The target is the phosphocarrier protein HPr from Anaerococcus, a member of the family that relays phosphate during bacterial sugar uptake.

Target sequence: MYEQKVTLTNEIGLHARPASIFIRAAVKFPCDITVEKNGRSYNAKSIMSVLSMSASNGDELIIRASGDSEEEAVKSLVEVIENKINNQ

The binder is an antibody Fv with a heavy chain (HC) and a light chain (LC), and it starts as: VH: QVQLVQSGAEVKKPGSSVKVSCKASGYTFTSGAISWVRQAPGQGLEYLGYIVPVNGLTNYNEKFKGRVTITADKSTSTAYMELSSLRSEDTAVYYCARLKQEDPELLTMDVWGQGTMVTVSS VL: DVVMTQSPLSLPVTLGQPASISCRSSQSLLGSDGFSFLNWFQQRPGQSPRRLIYKVSDRDSGVPDRFSGSGSGTDFTLKISRVEAEDVGVYYCMQNDYAPYTFGQGTKLEIK

The site spans two helical stretches and their adjoining loops. One presents the positively charged R17 and R24, with H15 nearby. The other presents the hydrophobic I47, M48 and L51, flanked by S46, S52 and S54.

Binder residues always carry HC or LC, and unprefixed residues are the target's. Numbering runs sequentially along each chain and follows no antibody scheme. Each step makes one or more swaps in the parent sequence, the best design so far. All structures and outcomes are computed, and none has been confirmed by experiment.

## Step 1

HC P104 makes a backbone hydrogen bond with I47, and HC L107 rests against I47, M48 and L51. Is HC P104L + HC L107N a help, a hindrance or neither for binding?

Prediction: A hindrance. The variant cannot be placed reliably on the target. A polar asparagine may suit the hydrophobic patch poorly, though losing the proline could also matter.

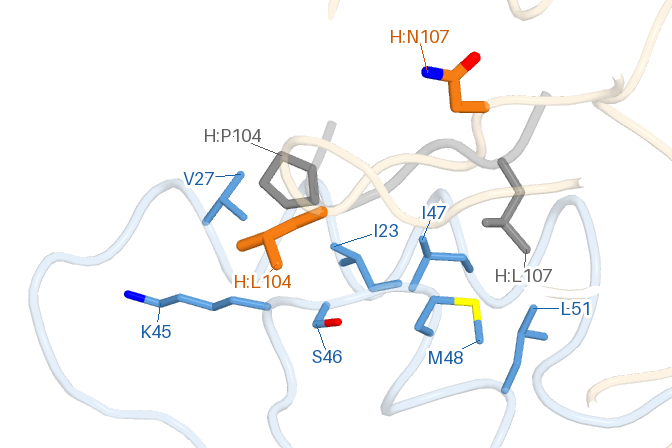
HC P104L + HC L107N overlaid on the parent's pose near I47, M48 and L51, with old side chains gray, new ones orange and target residues blue. In every panel, a dashed line is a polar contact in that particular model; the discussion ignores those that don't recur across predictions.

## Step 2

HC N55 hydrogen-bonds to S54 and the S52 backbone, while LC F37 lies against S20 and R24. Where does HC N55L + LC F37E land relative to the parent sequence?

Prediction: Below it. No dependable pose emerges. Leucine's side chain cannot form hydrogen bonds and glutamate lacks an aromatic face, so either swap could be responsible.

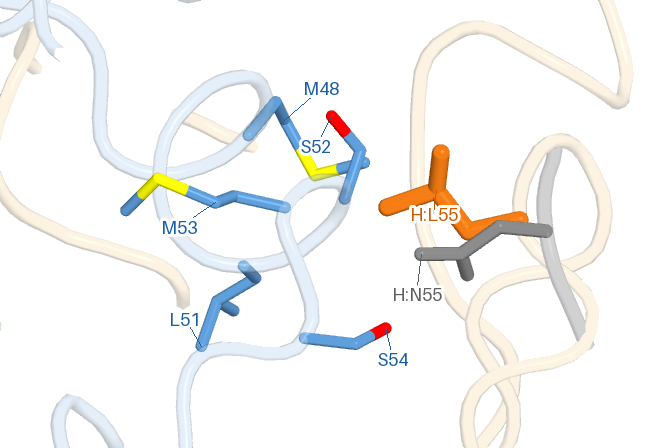
HC N55L overlaid on the parent's pose beside L51, S52 and S54.

## Step 3

LC D33, in CDR-L1, sits against R24 and forms a salt bridge with it. How would you characterise the effect of LC D33Q?

Prediction: Strongly favourable. Modelled binding improves greatly, and the variant becomes the parent sequence. The pose shifts: LC Q33 meets V27, LC S32 touches R24, the LC D97 backbone hydrogen-bonds to R24, and HC Q101 bonds to the I47 backbone. Giving up a salt bridge apparently lets the whole interface settle better.

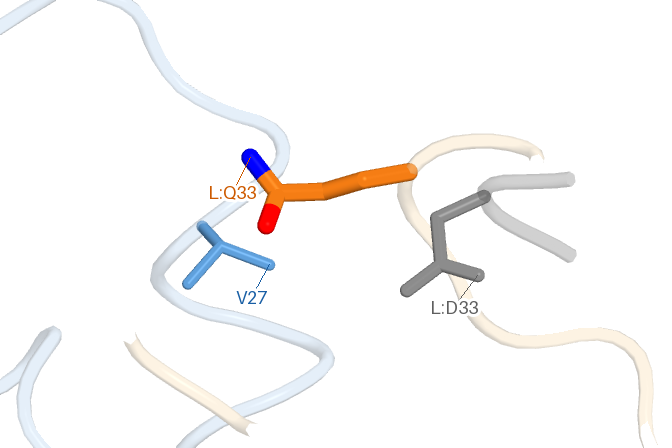
LC D33Q beside V27, with the old binder overlaid on the new pose.

## Step 4

HC P104 bonds to I47 through its backbone, and HC E105 forms a salt bridge with R24. Would HC P104G + HC E105Y compromise the binder's hold?

Prediction: Yes, a weaker hold is expected. Glycine keeps the backbone bond, while tyrosine trades the salt bridge for contact with I23 and V27. The light-chain contacts gained in step 3 disappear. Lost charge pairing and a looser loop are both plausible causes.

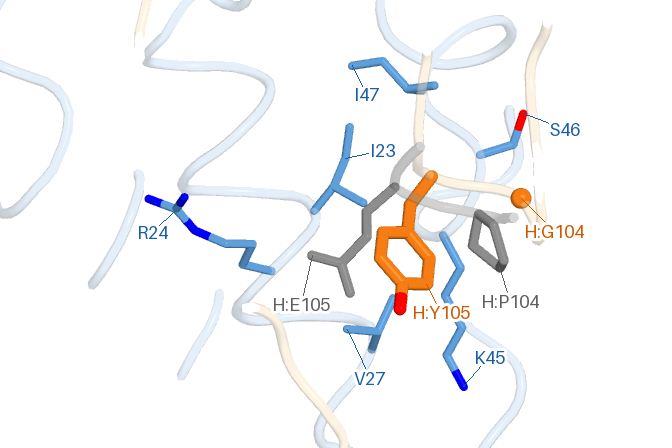
HC P104G + HC E105Y near I23, R24, V27 and I47.

## Step 5

HC P104 has its backbone bond to I47, and LC F37 leans on R24. Is HC P104A + LC F37M better than the parent sequence, worse or the same?

Prediction: Worse. Those contacts survive, and HC E105 gains packing against I23 and R24. However, HC Q101 loses its bond to I47, LC S32 leaves R24 and LC Q33 leaves V27. The original rings may help position their neighbours.

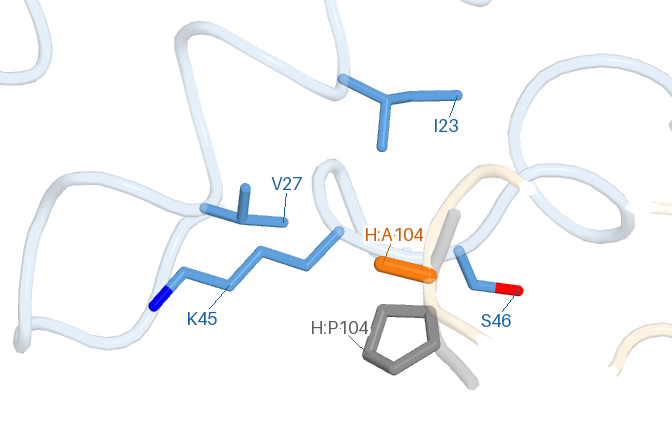
HC P104A near I23, V27, K45 and S46.

## Step 6

HC D103 and HC T108 lie in CDR-H3 without consistently touching the target. What is your verdict on HC D103S + HC T108S: help, hindrance or neither?

Prediction: A help, and both swaps carry forward. HC S103 only grazes I47, HC S108 makes no lasting contact, and HC Q101 loses its bond to the I47 backbone. The contacts do not explain the gain.

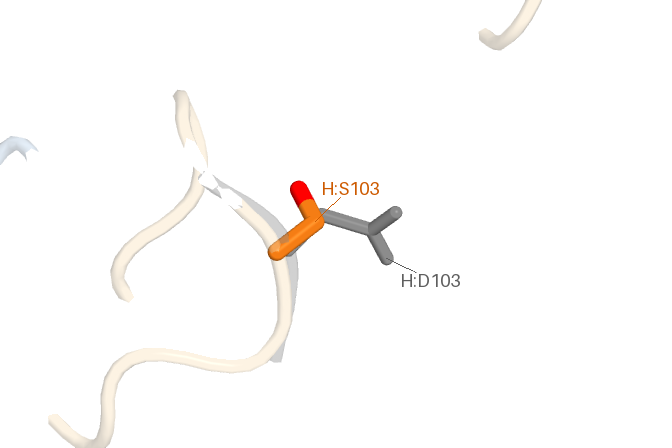
HC D103S, with no target residue close enough to show.

## Step 7

HC L57 touches H15 and L51, while HC L107 covers I47 and M48. Where does HC L57T + HC L107I rank against the parent sequence?

Prediction: Below it. Threonine retains only H15, isoleucine retains only M48, and HC N55 now touches S54 without a hydrogen bond. These beta-branched side chains seem to cover the hydrophobic patch less fully.

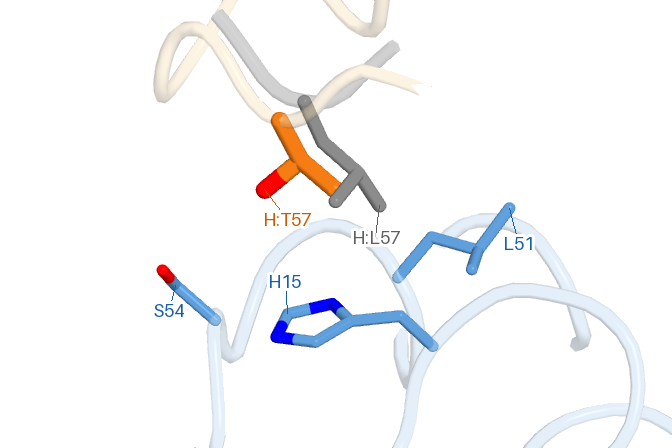
HC L57T near H15, L51 and S54.

## Step 8

HC G32 in CDR-H1 brushes M48, and LC V56 in CDR-L2 has no stable target contact. What effect does HC G32S + LC V56G have?

Prediction: Favourable. Computed binding improves, and both swaps join the parent sequence. Neither position changes its contacts, although HC E105 gains packing against R24. The benefit may be indirect and cannot be assigned to either swap.

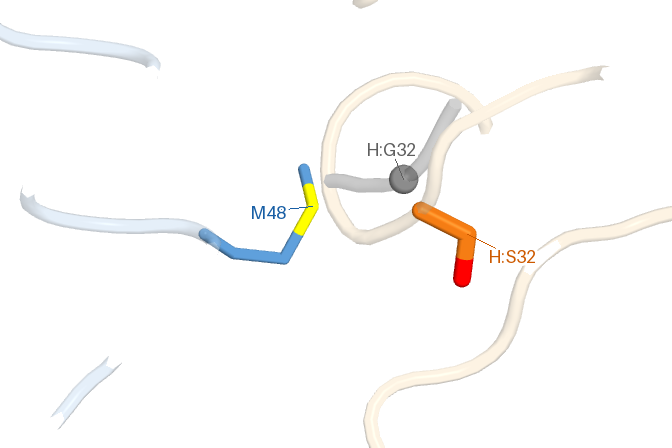
HC G32S beside M48.

## Step 9

HC S32 skims M48. HC Q101 nestles against S46, I47 and M48, hydrogen-bonding to S46 and the M48 backbone. Is HC S32R + HC Q101S likely to loosen the binder's grip?

Prediction: Yes, the modelled grip suffers badly, and the pose becomes uncertain. Serine may be too short to make glutamine's bonds, and arginine may crowd M48.

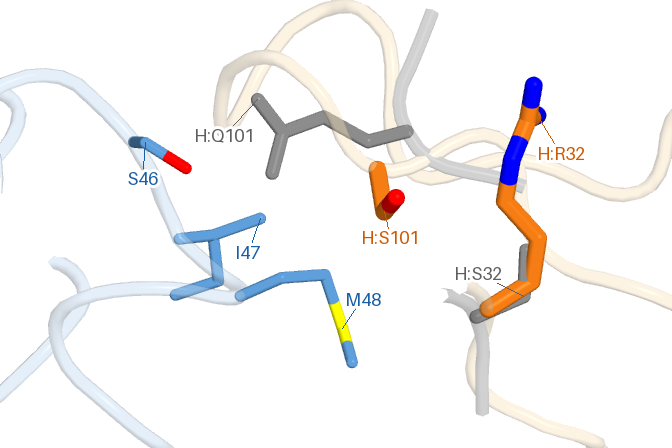
HC S32R + HC Q101S near S46, I47 and M48.

## Step 10

HC V54 rests on S52, and HC Q101 bonds to S46 and the M48 backbone. Does HC V54F + HC Q101H come out better, worse or the same?

Prediction: Far worse. Phenylalanine still meets S52. Histidine bonds to S46 and touches M48, but loses I47 and the backbone bond, while HC P104 loses a contact with V27. A rigid ring may fit poorly here, though the bulkier phenylalanine could contribute.

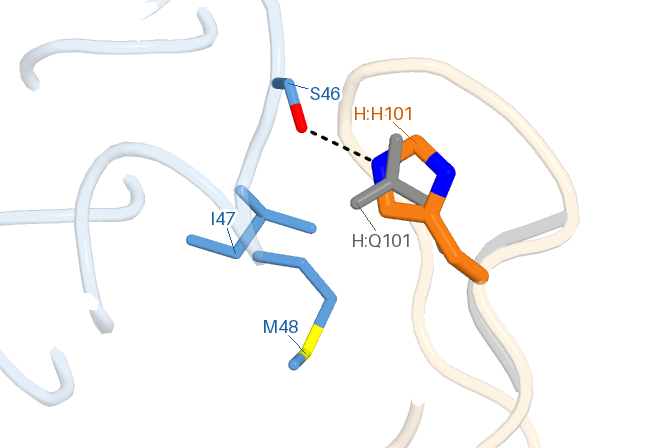
HC Q101H beside S46, I47 and M48.

## Step 11

HC P104 touches V27 and bonds to the I47 backbone, while HC L106 only grazes I47. Would you call HC P104A + HC L106W a help, a hindrance or neither?

Prediction: A large hindrance. Alanine keeps the backbone bond but loses V27, and tryptophan still hardly reaches I47. The loop probably gives up proline's packing and rigidity while gaining bulk it cannot use.

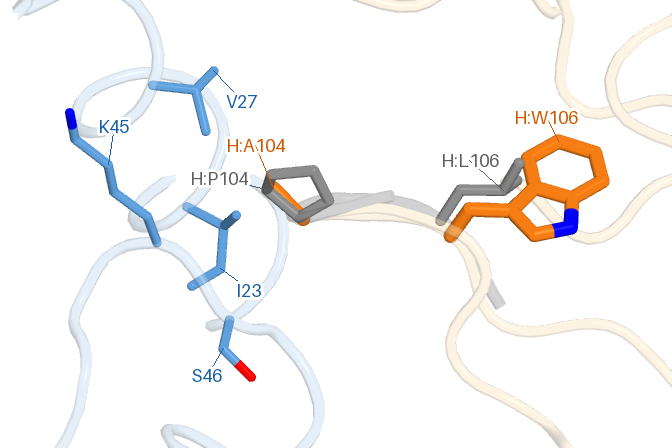
HC P104A + HC L106W near I23, V27, K45 and S46.

## Step 12

HC L107 lies against I47 and M48, and LC S32 against K28. Where does HC L107M + LC S32E stand relative to the parent sequence?

Prediction: About on par, so the parent sequence stays. Methionine adds L51, and glutamate adds R24 and V27. Touching more residues does not necessarily improve a design.

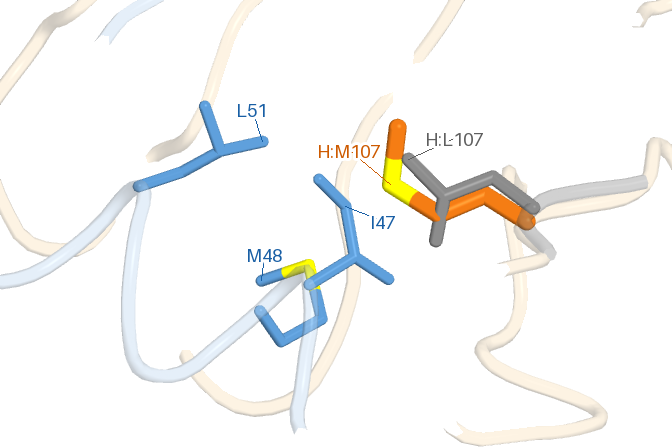
HC L107M beside I47, M48 and L51.

## Step 13

HC Q101 bonds to S46 and the M48 backbone. LC Y98, in CDR-L3, lies against R17 and R24 and hydrogen-bonds to the latter. How would you describe the effect of HC Q101E + LC Y98V?

Prediction: Favourable. Binding is expected to improve, and both swaps are kept. Glutamate preserves all of glutamine's contacts, while valine merely brushes R17. A negative charge may suit the helix beginning at I47, since helix starts expose backbone NH groups, but neither swap is tested alone.

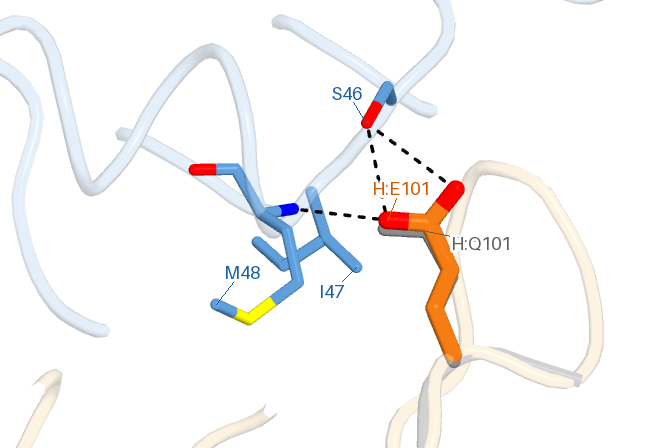
HC Q101E beside S46, I47 and M48.

## Step 14

HC L57 contacts H15 and L51, and HC E101 engages S46, I47 and M48. Would HC L57H + HC E101V weaken the hold on the target?

Prediction: Yes, a much weaker hold is expected. Histidine bonds to H15 but leaves L51, and valine touches only M48. HC P104 and HC E105 lose packing, though LC S32 gains K28. Losing glutamate's hydrogen bonds is a likely contributor.

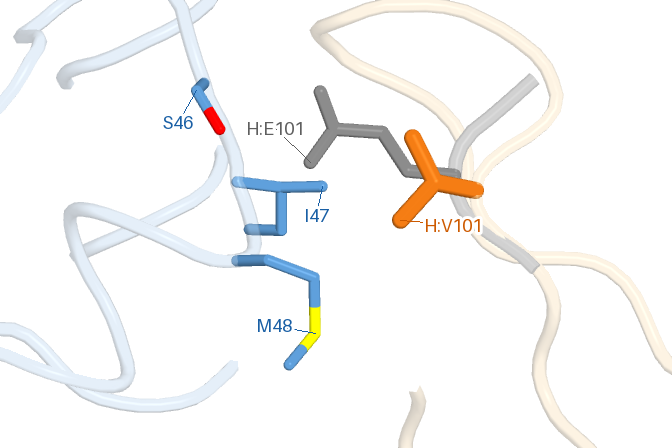
HC E101V near S46, I47 and M48.

## Step 15

HC E101 bonds to S46 and the M48 backbone, while LC D97 forms salt bridges with R17 and R24. Is HC E101V + LC D97W better than the parent sequence, worse or the same?

Prediction: Far worse. Valine again keeps only M48. Tryptophan lies against R24 and retains a backbone bond to it, without the salt bridges. HC N59 gains A16, but HC P104 and HC E105 lose packing. Nonpolar contact seems a poor substitute for these acidic groups.

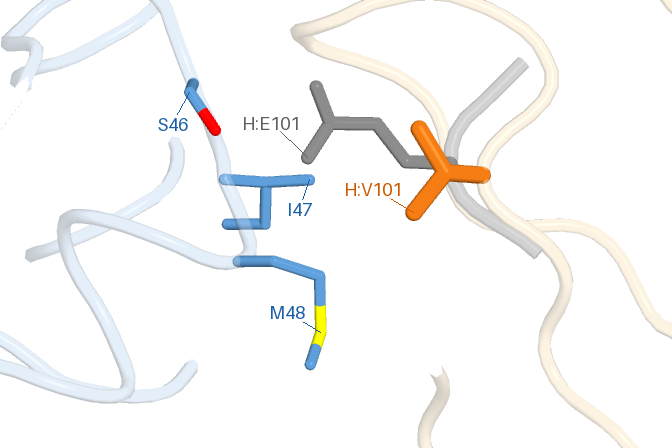
HC E101V shown with S46, I47 and M48.

## Step 16

HC S32 makes only glancing contact with M48. Is HC S32D a help, a hindrance or neither?

Prediction: Neither, really, and the parent sequence is retained. Aspartate touches M48 just as lightly, which suggests that this peripheral position accepts either small polar side chain.

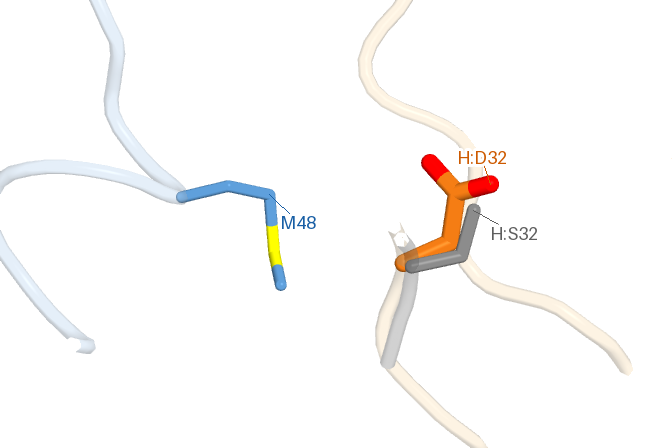
HC S32D beside M48.

## Step 17

HC N55 hydrogen-bonds to S54 and the backbones of L51 and S52, while HC E105 pairs with R24. Where does HC N55Y + HC E105Q land against the parent sequence?

Prediction: Far below it, with no trustworthy pose to inspect. Tyrosine is probably too large to reproduce asparagine's bonds, and neutral glutamine cannot form a salt bridge.

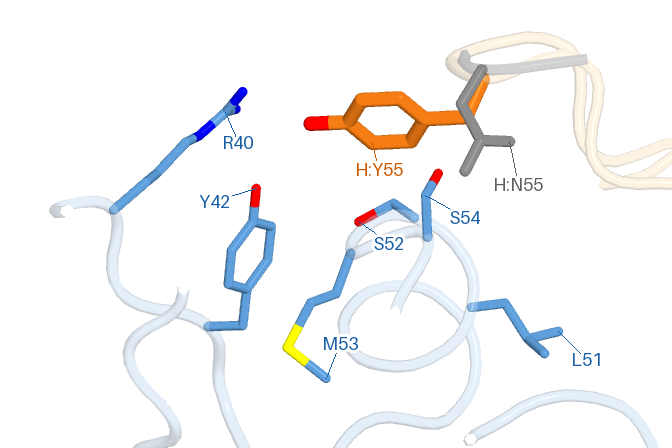
HC N55Y overlaid on the parent's pose near Y42, L51, S52 and S54.

## Step 18

HC E101 bonds to S46 and the M48 backbone, whereas LC P100 has no persistent target contact. What does HC E101K + LC P100H do to binding?

Prediction: It is strongly unfavourable, and modelled binding suffers greatly. Lysine still bonds to S46 and touches I47 and M48, but loses the backbone bond. HC P104 leaves V27 and K45, and histidine finds no steady partner. Lysine's inability to accept a backbone hydrogen bond may matter, as may a reshaped CDR-L3.

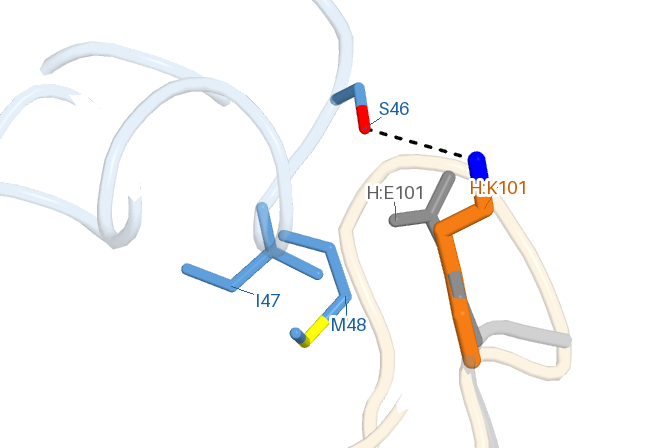
HC E101K beside S46, I47 and M48.

## The resulting design

The best design comes from step 13 and carries HC G32S + HC Q101E + HC D103S + HC T108S + LC D33Q + LC V56G + LC Y98V. It is predicted to bind far better than the start, and its interface is modelled with confidence.

Final sequence: VH: QVQLVQSGAEVKKPGSSVKVSCKASGYTFTSSAISWVRQAPGQGLEYLGYIVPVNGLTNYNEKFKGRVTITADKSTSTAYMELSSLRSEDTAVYYCARLKEESPELLSMDVWGQGTMVTVSS VL: DVVMTQSPLSLPVTLGQPASISCRSSQSLLGSQGFSFLNWFQQRPGQSPRRLIYKGSDRDSGVPDRFSGSGSGTDFTLKISRVEAEDVGVYYCMQNDVAPYTFGQGTKLEIK

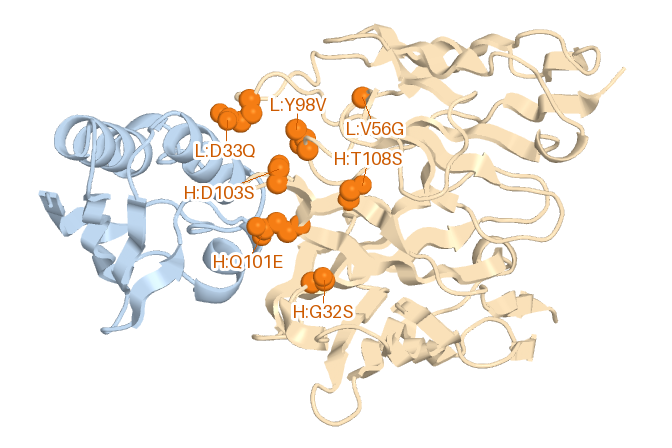
The final complex, with the target pale blue, the binder pale orange and side chains that differ from the start as orange spheres.

## What this target wants

At S46, I47 and M48, the predictions favour a hydrogen-bond acceptor long and flexible enough to reach the backbone: HC E101, or glutamine in its place. Around it they favour the rigid HC P104 against V27 and K45, and aliphatic cover for I47, M48 and L51 from HC L107, HC L57 and HC V52. Methionine appears tolerable in place of HC L107. The compact amide of HC N55 suits the edge formed by L51, S52 and S54.

Facing the arginines, the favoured design has the acidic HC E105 and LC D97, with the aromatic LC F37 against R24. An acid is not preferred everywhere near R24, however: the neutral LC Q33 beside V27 gives the only gain traced to a single swap.

The predictions argue against short, ring-shaped or positive replacements for HC E101, hydrophobic or bulky ones for HC N55, removing HC P104, and thinning the hydrophobic cover. These cautions all come from paired swaps, so each position's share remains an inference.